Substitutions in a minibinder against the chemotaxis protein CheW

The target is the purine-binding chemotaxis protein CheW from Calditrichota.

Target sequence: MAVNNQQPQVKSGSEGDFPEPQHRLSIFELGGKQFGMDISSIREVVPLPGFTPLPNSNEVYLGVFNLRGEIFPIVDISTILGLAPKEVWSDDMVILIEHEEIVIGALVDKIYSMSTYTPSGVKLPREIIPQAILPFVKGVVEKNNQLVYILDAAQLLRHEKILEHYY

Starting minibinder: MDPRRRRARANHRFLLALLRHLSERFRENPLTDEELDRFIDSLAEVFPGPDDLEELEAFRRRFRR

All structures and changes in binding described here come from computation, not from measurement.

The first mutant, L18F/F47L, alters the binder's Leu18, which rests against target Leu54, and its Phe47, which rests against target Ile71. The pair is predicted to be severely damaging. No reliable bound structure emerges, so the loss cannot be traced to either substitution, and the starting design remains the parent.

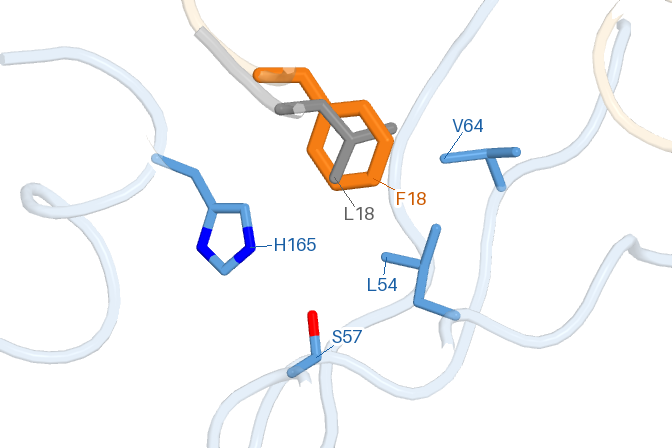
L18F beside target Leu54, Ser57, Val64 and His165, with the old side chain gray, the new one orange and target residues blue. These views use one predicted model apiece and draw its polar contacts as dashes; the text counts only contacts that most of the models share.

A17R lengthens an alanine in the binder's first helix that touches target Tyr166. It is predicted to be tolerated, without gain, and the parent stays. The arginine reaches His165 as well, but binder Phe14 loses Tyr166, so the changes may offset each other.

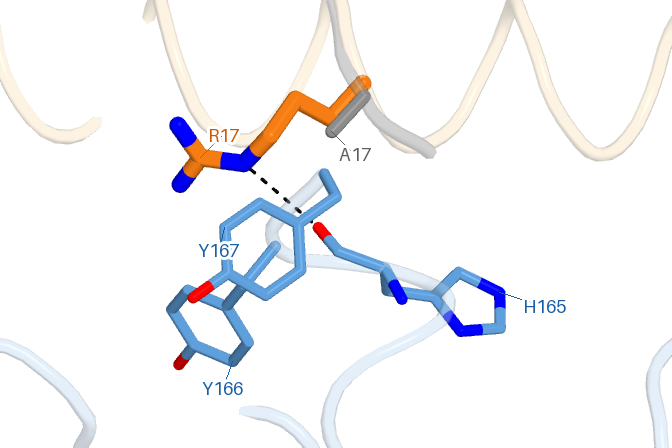
A17R with target His165, Tyr166 and Tyr167.

The binder's His21 lies against target Glu164 and His165. With H21R, predicted affinity is essentially unchanged, and the substitution is not kept. Arginine preserves these contacts and hydrogen-bonds to the Glu164 backbone, but its charge finds no salt bridge.

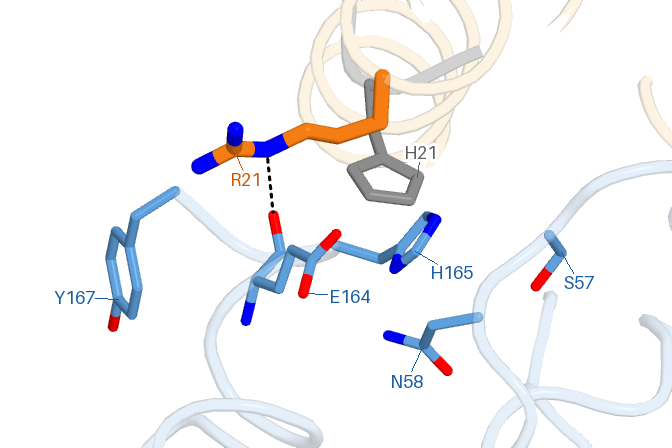
H21R with target Ser57, Asn58, Glu164, His165 and Tyr167.

N11D replaces a binder asparagine that hydrogen-bonds to the backbone of target Gly69 and Ile71. The modelled interface deteriorates drastically, leaving no dependable pose, and the mutant is dropped. Aspartate has the shape of asparagine but cannot donate a side-chain hydrogen bond, and its charge would sit near target Glu70. Either could explain the loss.

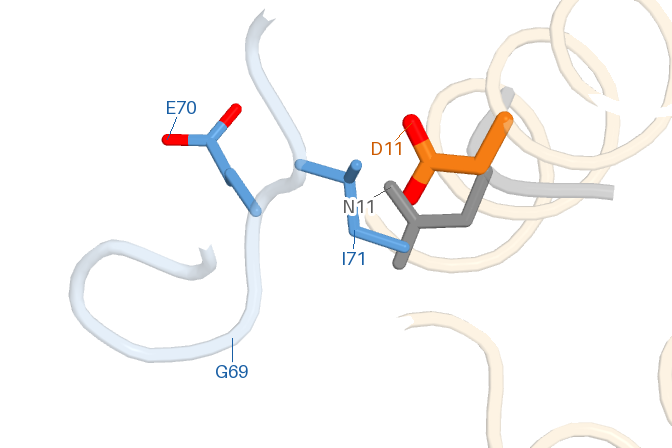
N11D with target Gly69, Glu70 and Ile71.

F26W enlarges a binder ring that contacts target Pro55 and Asn56. The change is computed to be neutral and is not adopted. Tryptophan hydrogen-bonds to the Pro55 backbone while binder Arg25 loses Asn56, apparently an even exchange.

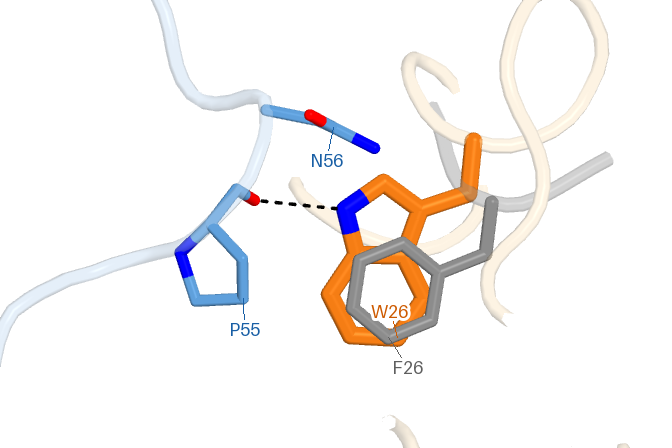
F26W with target Pro55 and Asn56.

In F14W/N29Q, the binder's Phe14 starts out nestled among target Tyr61, Val64, Ile71, Pro73 and Tyr166, and its Asn29 bonds through the backbone to target Asn56. This mutant is expected to reduce affinity and is set aside. Gln29 retains the backbone bond, whereas Trp14 loses Tyr61 and Ile71. A poorer fit of the larger ring is the likelier cause, though it is not tested alone.

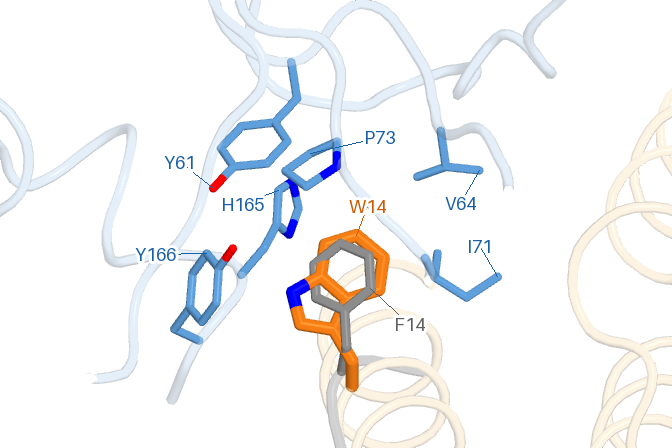
F14W with target Tyr61, Val64, Ile71, Pro73, His165 and Tyr166.

L22F/L43K changes two binder leucines, Leu22 grazing target Pro55 and Leu43 grazing target Thr52 and Val64. The combination is computed to be highly unfavorable and is discarded. With no credible complex to inspect, crowding by the ring and burial of the lysine's charge are both possible explanations.

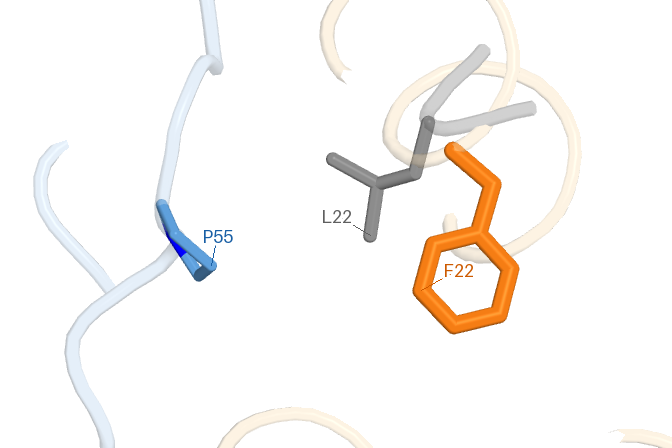
L22F overlaid on the parent's pose, beside target Pro55.

S42G removes the side chain of a serine in the binder's second helix that only brushes target Thr52. The modelled interface improves, and this mutant becomes the parent. The Gly42 backbone hydrogen-bonds to Thr52, and binder Leu43 settles against the same residue. Glycine usually costs helix stability, but here it probably lets the helix approach the target loop more closely.

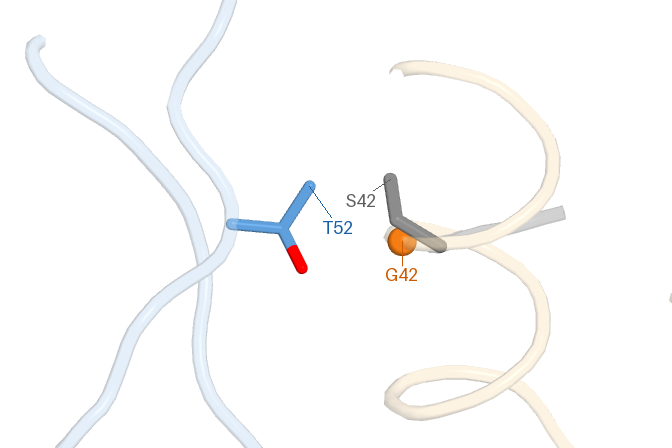
S42G with target Thr52.

L18A/F39L shrinks binder Leu18, now touching target Leu54 and His165, and binder Phe39, which covers target Leu54 and Pro55. Predicted affinity is much lower, so the parent stands. Ala18 scarcely reaches His165, and Leu39 keeps only Pro55. Both have let go of Leu54, which suggests that this hydrophobic side chain needs cover from the binder.

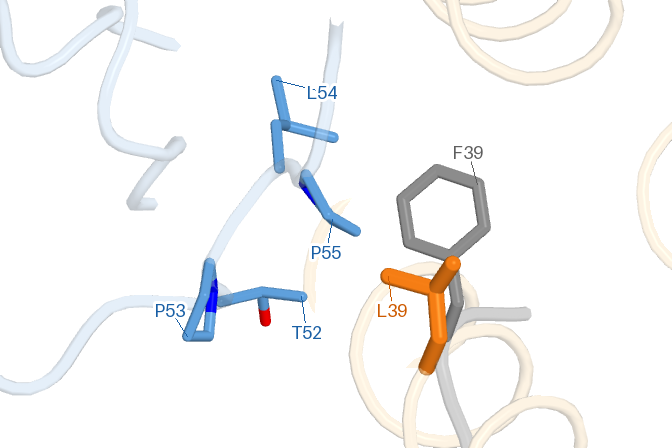
F39L, in the L18A/F39L mutant, with target Thr52, Pro53, Leu54 and Pro55.

A10R/F39L pairs the same trimming of Phe39 with a substitution at binder Ala10, which has no consistent contact with the target. It is predicted to be advantageous, and both substitutions pass into the parent. Arg10 forms a salt bridge with Glu70, hydrogen-bonds to Tyr166 and the Ile71 backbone, and lies against Phe72. Leu39 again holds only Pro55, but Leu18 is still there to cover Leu54. The arginine is the probable source of the gain, although neither substitution is isolated.

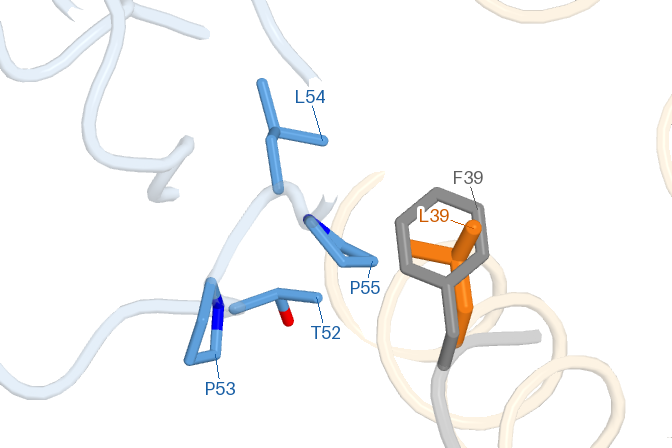
F39L, in the A10R/F39L mutant, with target Thr52, Pro53, Leu54 and Pro55.

L43F/F47Y alters binder Leu43, against target Thr52, and binder Phe47, against target Ile71. The pair is computed to be unfavorable and is left behind. Phe43 extends to Leu54 and Val64, and Tyr47 keeps Ile71, while binder Val46 loses Val64 and Phe26 loses Asn56. The added bulk may displace neighbors, but the contacts do not settle the cause.

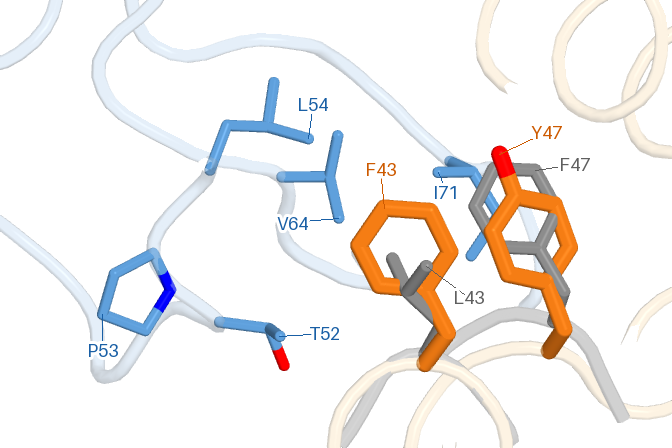
L43F and F47Y with target Thr52, Pro53, Leu54, Val64 and Ile71.

The binder's Leu39, on target Pro55, becomes methionine in L39M. Predicted affinity is about the same, and leucine stays. The flexible side chain regains Leu54, but binder Val46 loses Val64, among other shifts. Extra cover for Leu54 seems to add little while Leu18 is present.

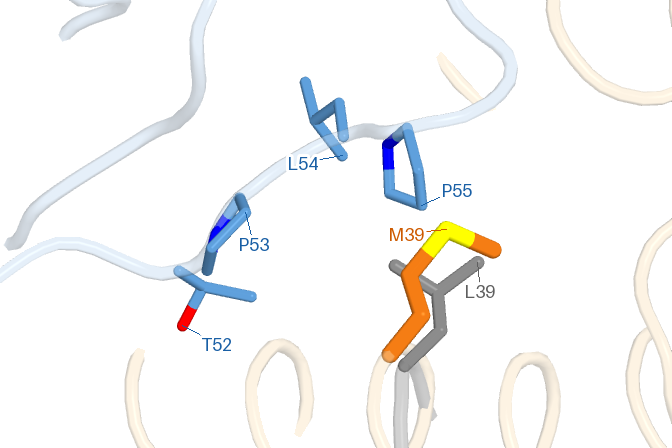
L39M with target Thr52, Pro53, Leu54 and Pro55.

R7I/H21R replaces binder Arg7, which lies along target Gly69 and Glu70, and binder His21, which now hydrogen-bonds to target Glu164 and touches His165. The mutant is expected to enhance affinity and takes over as parent. Ile7 stays against Glu70, and Arg21 forms salt bridges with Glu59 and Glu164. These bridges are a plausible benefit, yet H21R alone was neutral in an earlier parent, where they did not form. Ile7 or the intervening substitutions may therefore matter too.

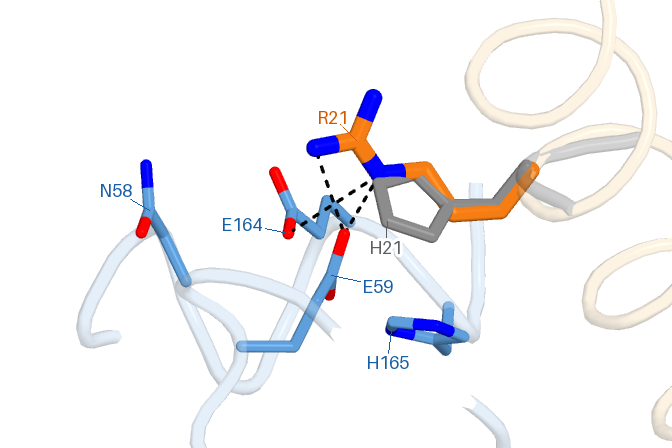
H21R with target Asn58, Glu59, Glu164 and His165.

A17R is tried in this new setting, where binder Ala17 touches target His165 and Tyr166. It is predicted to be tolerated, again without benefit, and is not retained. Arginine gains a hydrogen bond to the Tyr166 backbone but gives up His165, so alanine appears sufficient.

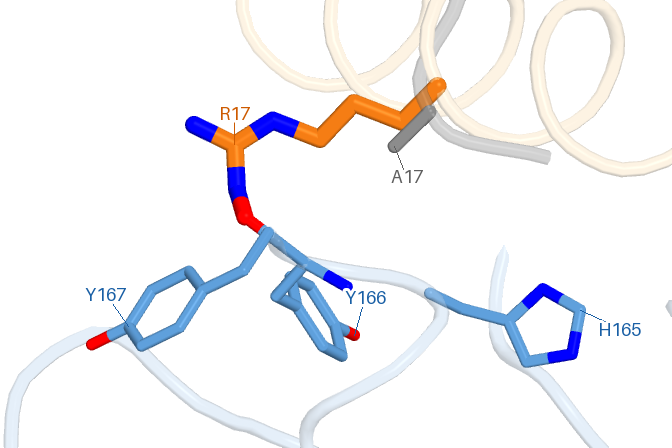
A17R with target His165, Tyr166 and Tyr167.

L43E puts a carboxylate in place of the binder leucine next to target Thr52. Predicted affinity is far lower, no convincing pose is found, and the parent is kept. The site borders target Leu54 and Val64, where a charge would probably shed water without finding a partner. The earlier result with lysine fits this reading.

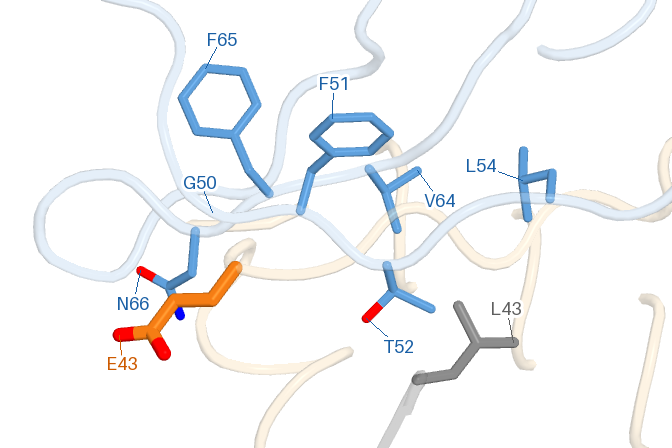
L43E overlaid on the parent's pose, with target Thr52, Leu54, Val64, Phe65 and Asn66.

I7N/L18Q introduces amides at binder Ile7, beside target Glu70, and binder Leu18, on target Leu54. The modelled interface deteriorates sharply, and neither is carried forward. Asn7 still touches Glu70, but Gln18 abandons Leu54 to hydrogen-bond with the His165 backbone. As with L18A/F39L, uncovering Leu54 is the likely cost, though Asn7 may contribute.

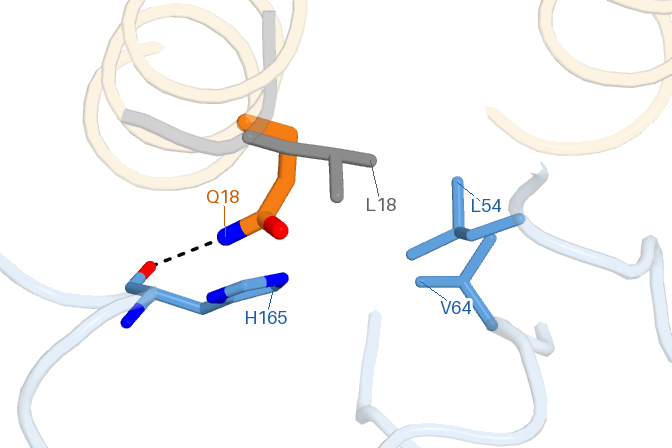
L18Q with target Leu54, Val64 and His165.

L18Y places a phenolic ring at the same binder position on target Leu54. It is computed to be neutral, leaving the parent in place. Tyrosine keeps Leu54, touches His165 and hydrogen-bonds to the Pro55 backbone. Meanwhile binder Arg10 trades Ile71 and Phe72 for target Glu98 and Val103, and nears the like charge of target Arg43. Since a ring fits at position 18 here, size alone is unlikely to explain the result for L18F/F47L.

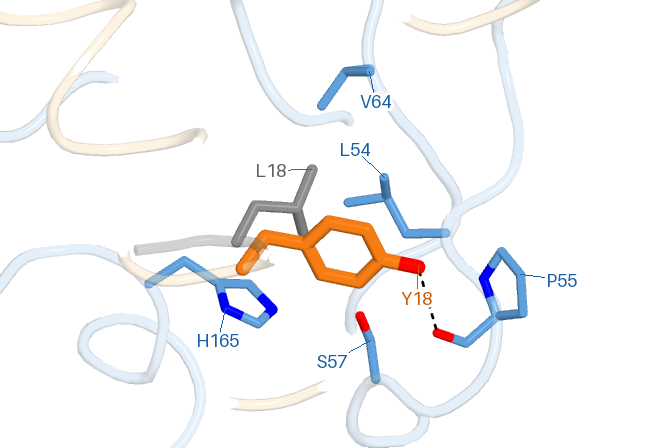
L18Y with target Leu54, Pro55, Ser57, Val64 and His165.

The best design overall carries R7I/A10R/H21R/F39L/S42G. Its interface is modelled with confidence, and its predicted affinity is much higher than that of the starting design.

Its sequence is: MDPRRRIARRNHRFLLALLRRLSERFRENPLTDEELDRLIDGLAEVFPGPDDLEELEAFRRRFRR

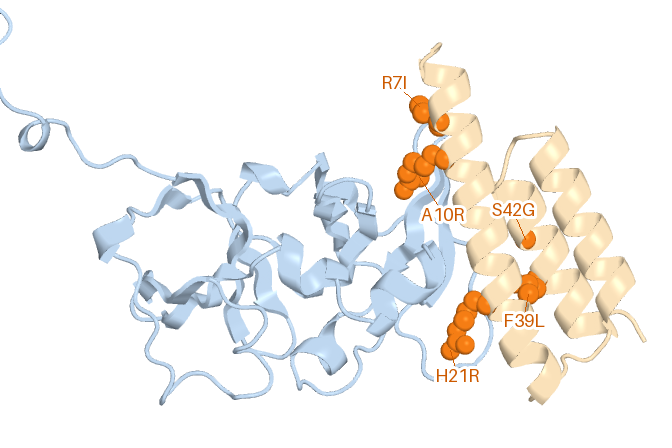
The final complex, with the target pale blue, the binder pale orange and the side chains that differ from the start as orange spheres.

Against CheW, the predictions favor a hydrophobic center with well-placed polar contacts around it. In the center, the binder's Phe14 fills the site lined by target Tyr61, Val64, Ile71, Pro73 and Tyr166. Position 18 needs enough nonpolar surface to cover target Leu54, as leucine or tyrosine provides, and position 39 accepts leucine or methionine on target Pro55. Binder Leu43 rests on target Thr52, and Val46 and Phe47 on target Ile71.

Around this center, the favored binder has Asn11 bonding to the backbone of target Gly69 and Ile71, and Gly42 bonding to target Thr52. Arginines at binder positions 10 and 21 pair with target Glu70 and with Glu59 and Glu164, respectively, although each gain came with a second substitution. The predictions argue most directly against acidic residues at binder positions 11 and 43. From paired substitutions, they also caution against small or amide side chains at 18, tryptophan at 14, and added bulk at 43 and 47. Larger residues at 17 and 26 can add hydrogen bonds, but bring no predicted advantage.